Shaping a nanobody against a DUF6881 protein

Our target was a DUF6881 domain-containing protein from Thermoactinomycetaceae, with this sequence: MAKEIATFTYVSVDWIHSHPDEPYKFFCELDSQRYETRKLVFYKNEAVGYASEHVEHLDFLSPEPYPDDLQYIFDQSNDYEVFVGTEIGKEVFELLWDRYVK

Our starting binder was a nanobody, numbered here straight along the chain rather than by an antibody scheme: QVQLVESGGGSVQAGGSLRLSCAASGKTSDVNAFGWFRQAPGKEREGVAALLKVIGRPYYADSVKGRFTVSLDNAKNTVYLQMNSLKPEDTALYYCAAFKNPASSFSRPDSVDYWGQGTQVTVSA

The site on the target brought together strand residues such as W15, F26 and F83, a helix carrying Q76, and loops rich in acidic and aromatic side chains. All the structures and binding outcomes that follow came from computation, and none was measured. The starting design, our first running best, could not be placed on the target with confidence.

We began with L52I in CDR2 and N101D in CDR3. The predicted affinity of this variant came out behind the running best. It reshaped one hydrophobic side chain and added a negative charge, but without a reliable pose we had no contacts to explain the loss.

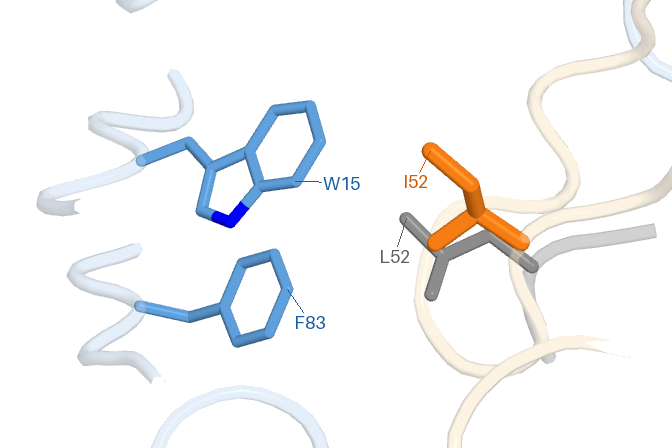
L52I near target W15 and F83, with the old side chain in gray, the new one in orange and target residues in blue. Here and below, any dashes link polar atoms that lie close in one sampled model; a bond that most other predictions lack is treated as absent in the text.

The V54S and Y59F variant was predicted to be a weaker binder than the running best. CDR2 gained a hydroxyl at one position and lost one at another, and the placement remained uncertain.

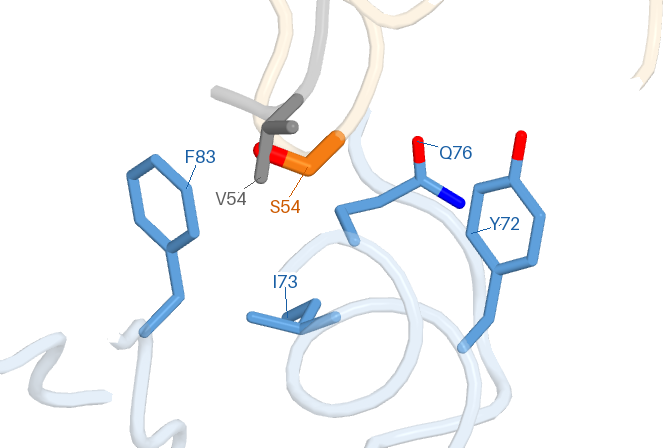
V54S with target Y72, I73, Q76 and F83.

With V54D and R57Q, both in CDR2, the nanobody performed worse than the running best in the model. Making the loop more negative might suit an acidic target poorly, though no dependable pose supported that reading.

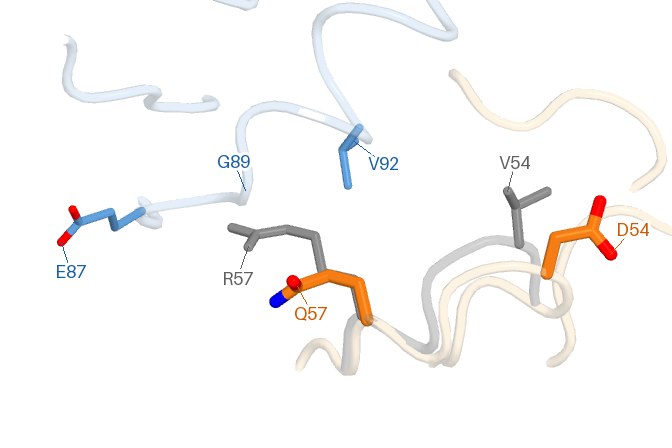
V54D and R57Q with target E87, G89 and V92, the old binder overlaid on the new pose.

For L51D with N101L, predicted affinity fell behind the running best. CDR2 traded a hydrophobic residue for an acid, CDR3 traded an amide for a hydrophobic residue, and the binding mode stayed unresolved.

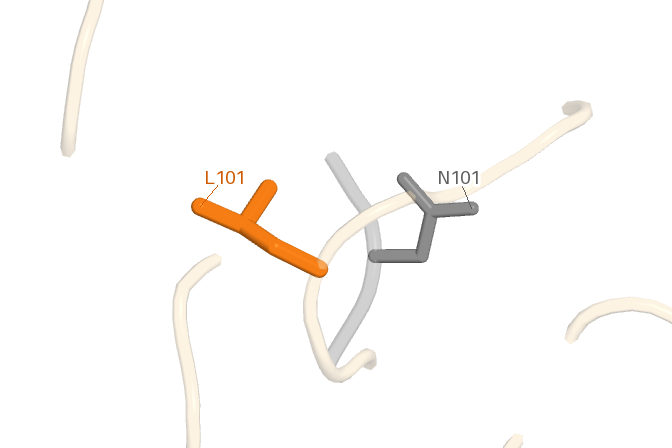
N101L, with the old binder overlaid on the new pose and no target residue close enough to draw.

The variant combining N32Y in CDR1 with L52S in CDR2 was modelled as a weaker binder. Adding a ring and trimming a leucine produced no trustworthy pose, so we kept the starting design.

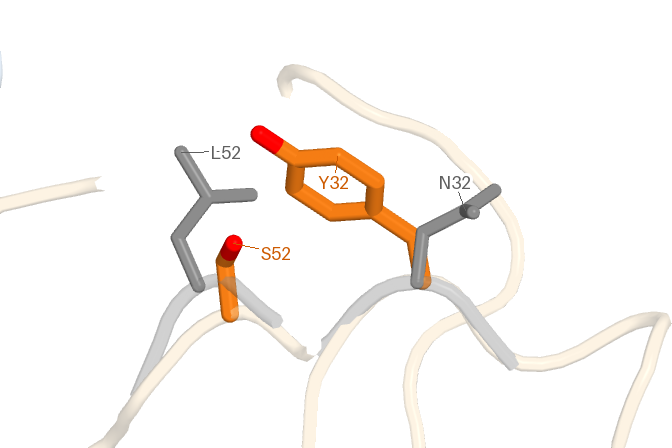
N32Y and L52S, with the old binder overlaid on the new pose and no target residue close enough to draw.

The V54P and P102A variant was predicted to perform far better than the running best, and replaced it. We now had a pose to read. In CDR2, P54 rested against target Q76 and F83, while in CDR3 the backbone of A102 hydrogen-bonded to target E81. Proline restricts a loop and lacks a backbone NH, so the pair may have stiffened CDR2 while freeing CDR3 to bond. Neither substitution could take the credit alone.

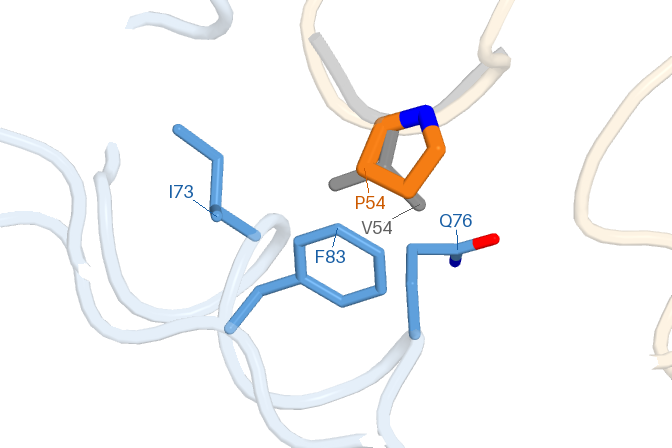
V54P with target I73, Q76 and F83.

Next came R57I with N101R, whose predicted affinity came out far behind the running best, with no credible pose. Binder R57 had formed salt bridges with target E22 and D59, hydrogen-bonded to Y43 and lain against P23 and F26. Isoleucine could supply none of those polar bonds. Binder N101 had touched target Y80, so that change may also have mattered.

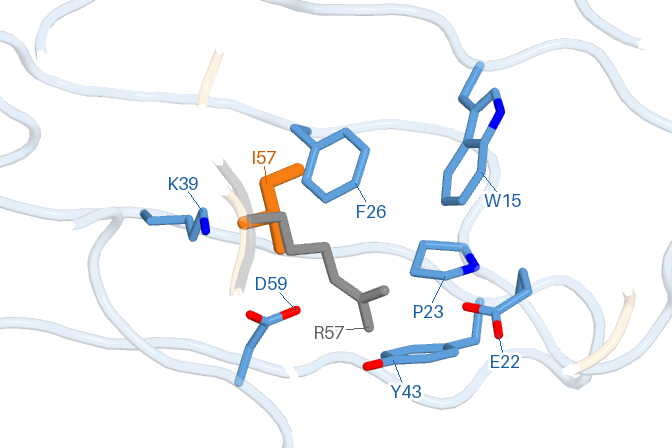
R57I overlaid on the earlier pose, with target E22, P23, F26, Y43 and D59.

The R57L and S104Q variant was a far weaker binder in the prediction, and also lost the pose. In CDR3, S104 had only grazed target H19 and E22. That made the loss of arginine's polar network the likelier cause, although the pairing left room for doubt.

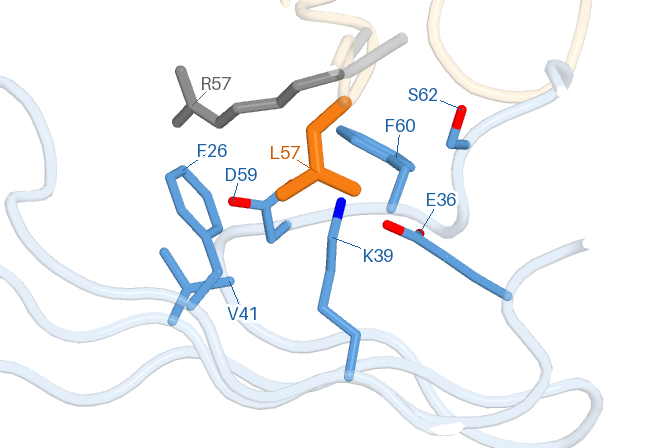
R57L overlaid on the earlier pose, with target F26, K39, D59 and F60.

With L52S and P54V, the modelled nanobody performed worse than the running best. Binder L52 had packed against target W15 and F83, whereas serine made no lasting contact. V54 kept F83 but exchanged Q76 for target L70 and Y72. Binder N101 gained hydrogen bonds to target D79 and Y80, while N32 and K100 lost theirs to Q76 and N78. A pose survived, so proline at 54 was not essential for one.

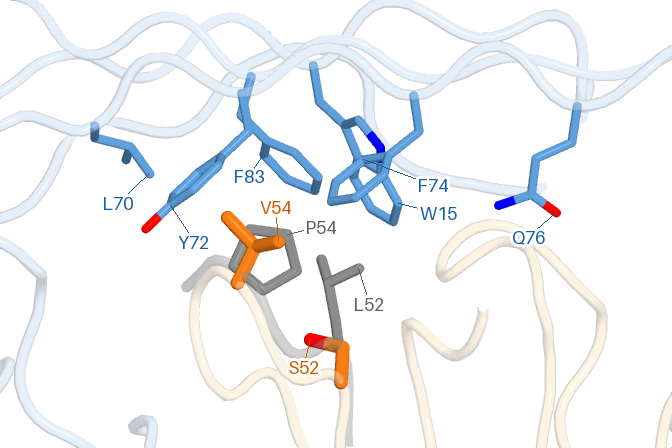
L52S and P54V with target W15, L70, Y72, Q76 and F83.

The predicted affinity of the L52Y and R57L variant came out far behind, and its placement became unreliable. Leucine again removed the polar bonds at 57, while tyrosine may have been too bulky for the space beside target W15 and F83.

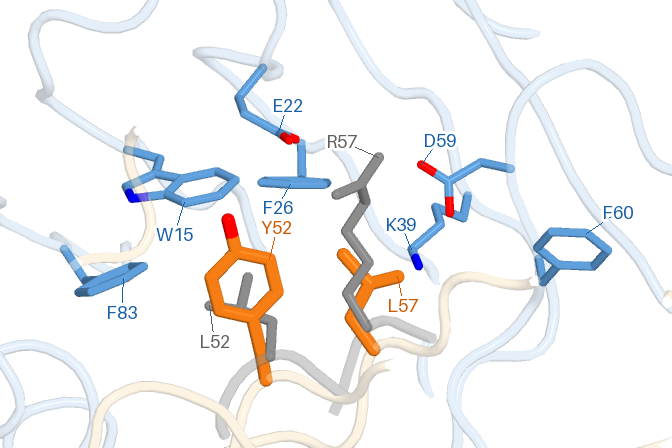
L52Y and R57L overlaid on the earlier pose, with target W15, E22, F26, D59 and F83.

The N32R and N101Y variant was predicted to be a stronger binder, and became the running best. R32 kept asparagine's hydrogen bond to the backbone of target Q76 and added packing against that residue, though the bond to E81 was lost. Y101 extended the contact with target Y80 to N78. Nearby, binder A102 settled against W15 and F83, and A103 against Y80, while L52 let go of F83. The longer arginine and the aromatic ring together seemed to seat CDR3 more snugly.

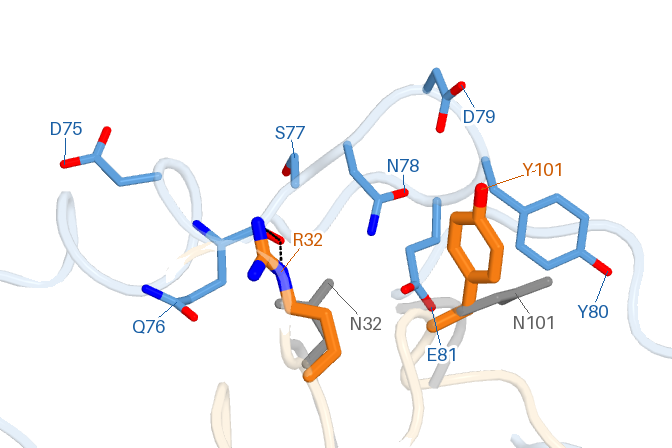
N32R and N101Y with target Q76, N78, Y80 and E81.

With A103V and S105N in CDR3, the design performed worse than the running best in the model. Valine kept the backbone bond to target E81 and the packing with W15 and H17, but touched H19 and E81 instead of Y80. Asparagine lost serine's hydrogen bond to target H19. This stretch appeared to suit the smaller pair.

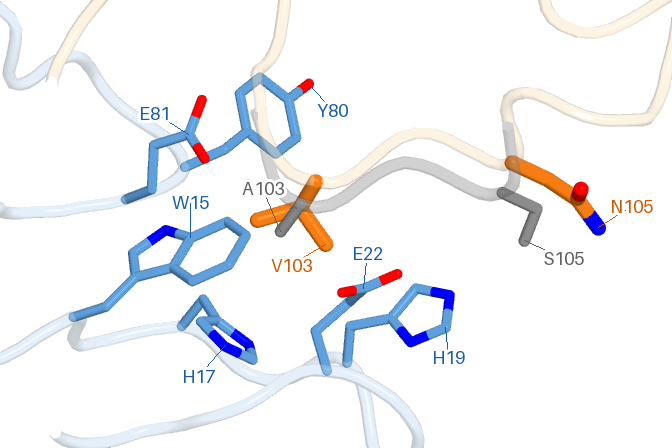
A103V and S105N with target W15, H17, H19, Y80 and E81.

For L51F with Y101D, predicted affinity came out far behind the running best. F51 kept the contact with target P63 and added E64, although binder L72 lost its backbone bond to E64. D101 gave up the ring's packing with target N78 and Y80 and put a negative charge near E81, making repulsion a plausible contributor.

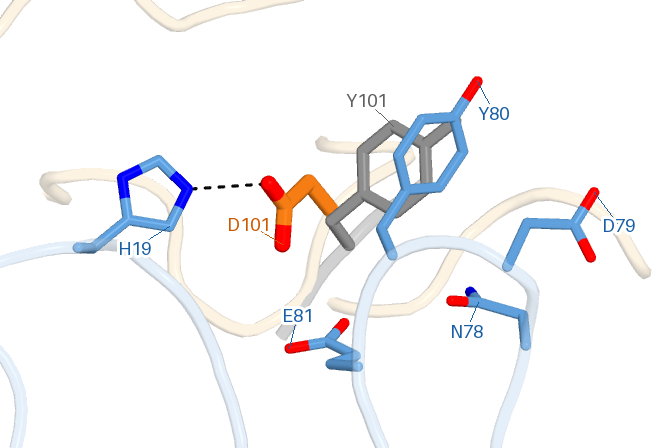
Y101D with target N78, D79, Y80 and E81.

The R57Y and P58T variant was predicted to be a roughly equivalent binder, and we did not carry it forward. Tyrosine lost the salt bridges, yet hydrogen-bonded to target E22 and Y43 and still covered P23 and F26. T58 only brushed target F60 and P63, where proline had packed. Position 57 therefore seemed to need reach and hydrogen bonding more than a positive charge.

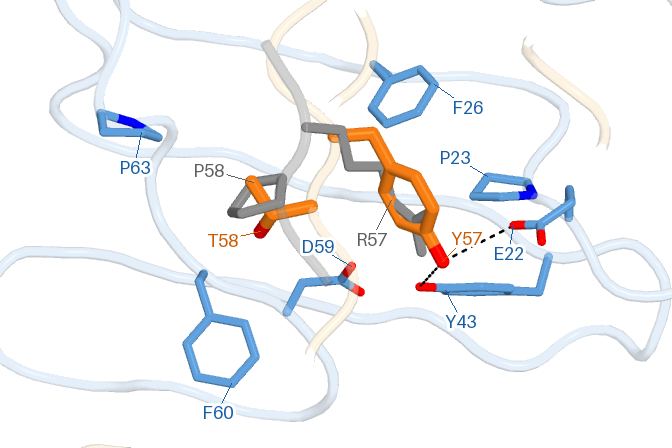
R57Y and P58T with target E22, F26, Y43, F60 and P63.

Combining R32T with G56V gave a variant expected to perform far worse than the running best. The short threonine lost arginine's hold on target Q76. In CDR2, V56 kept the backbone bond to target S62 and added contact with E64, though replacing glycine may have strained the loop. CDR3 also lost its packing with Y80 through A103 and its bond to H19 through S105.

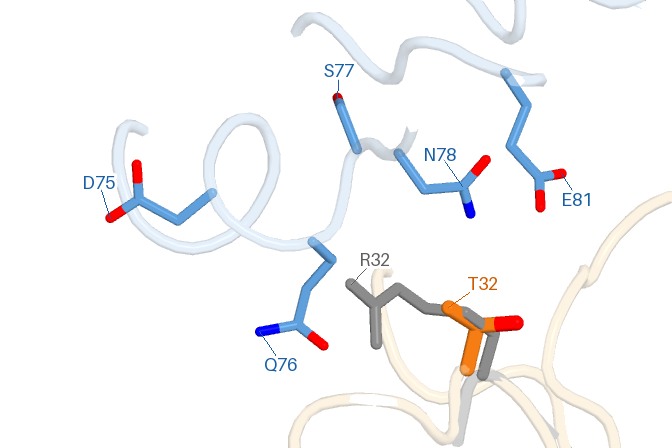
R32T with target Q76, N78 and E81.

The predicted affinity of the K100R and S104G variant came out far behind. Both CDR3 positions made only glancing contacts before and after, so their own interactions explained little. However, binder Y101 lost target N78, A103 lost Y80 and S105 lost H19, suggesting a shift in the loop that new contacts between binder Y59 and target E22 did not offset.

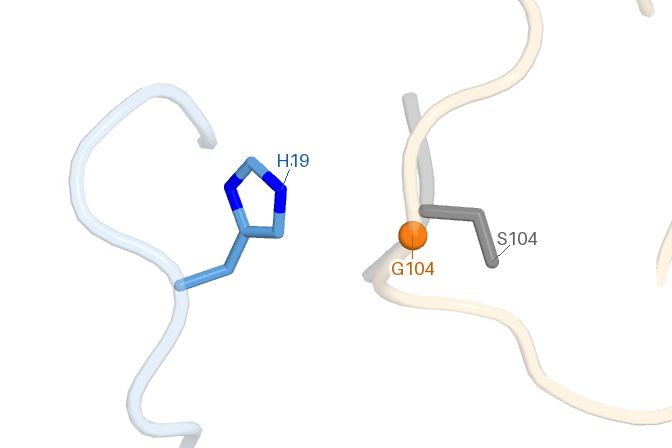
S104G beside target H19.

The S104G and S105G variant was modelled as a weaker binder than the running best. G104 gained a backbone bond to target E22, but G105 had no hydroxyl for H19, and binder A103 again left Y80. Adjacent glycines may have made the loop too flexible.

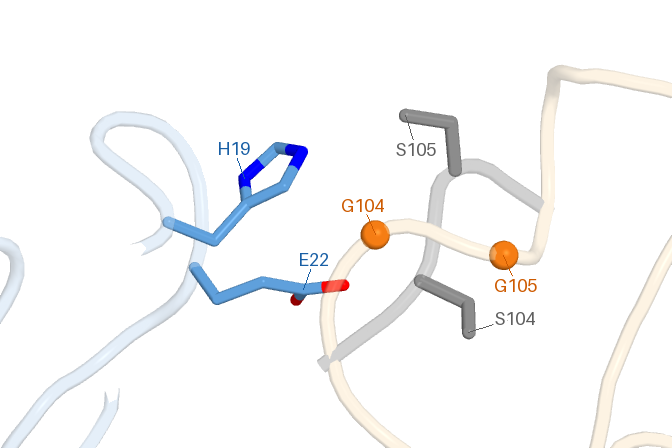
S104G and S105G with target H19 and E22.

With A102S and S104G, the nanobody was predicted to perform far worse. S102 kept the backbone bond to target E81 and added a side-chain bond, but lost alanine's packing against W15 and F83. G104 remained peripheral, while the A103 contact with Y80 and the S105 bond to H19 disappeared. The added polar bond apparently could not make up for those losses.

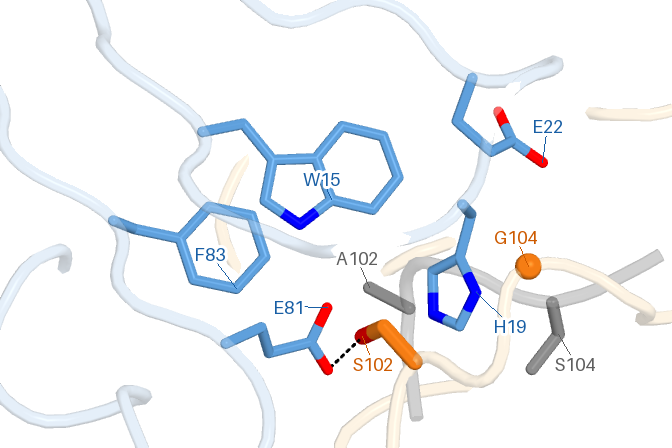
A102S and S104G with target W15, H19, E81 and F83.

For L52R with Y101W, predicted affinity came out far behind the running best, and no convincing pose remained. Arginine put a charge where leucine had met target W15, and tryptophan enlarged the ring that had fitted against N78 and Y80. Either could have disrupted the interface.

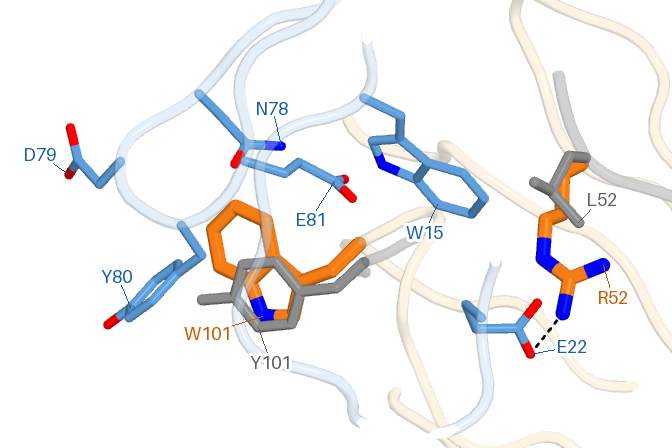
L52R and Y101W with target W15, N78, Y80 and E81.

The best design overall carried N32R, V54P, N101Y and P102A. It was predicted to bind far better than the start, with moderate confidence in its interface, and had this sequence: QVQLVESGGGSVQAGGSLRLSCAASGKTSDVRAFGWFRQAPGKEREGVAALLKPIGRPYYADSVKGRFTVSLDNAKNTVYLQMNSLKPEDTALYYCAAFKYAASSFSRPDSVDYWGQGTQVTVSA

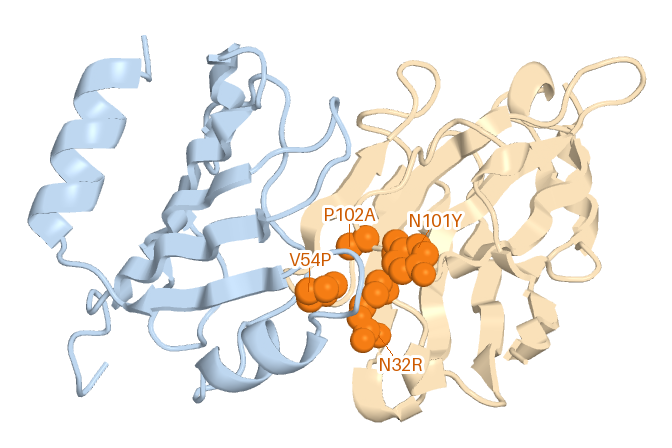
The final complex, with the target in pale blue, the binder in pale orange and side chains that differ from the start as orange spheres.

So what did this target want? Since substitutions came in pairs, the lessons for single positions remained inferences. The predictions favored compact hydrophobic side chains against target W15 and F83, supplied by binder L52, P54, A102 and A103, with the two alanine backbones bonding to E81. They favored arginine at 32 to reach target Q76, tyrosine at 101 against N78 and Y80, and serine at 105 for H19.

At binder position 57, the predictions favored a long side chain able to cover target P23 and F26 while bonding to E22 and Y43, a role either arginine or tyrosine could fill. Around it, binder I55 met target V13 and F26, G56 bonded to S62, and L51, P58 and framework Y60 and K65 covered the F60 and P63 patch.

The predictions argued against aliphatic residues at 57, an acid at 101, polar or bulky replacements at 52, and glycine at 104, where even a residue with little direct contact seemed to help hold CDR3 in shape.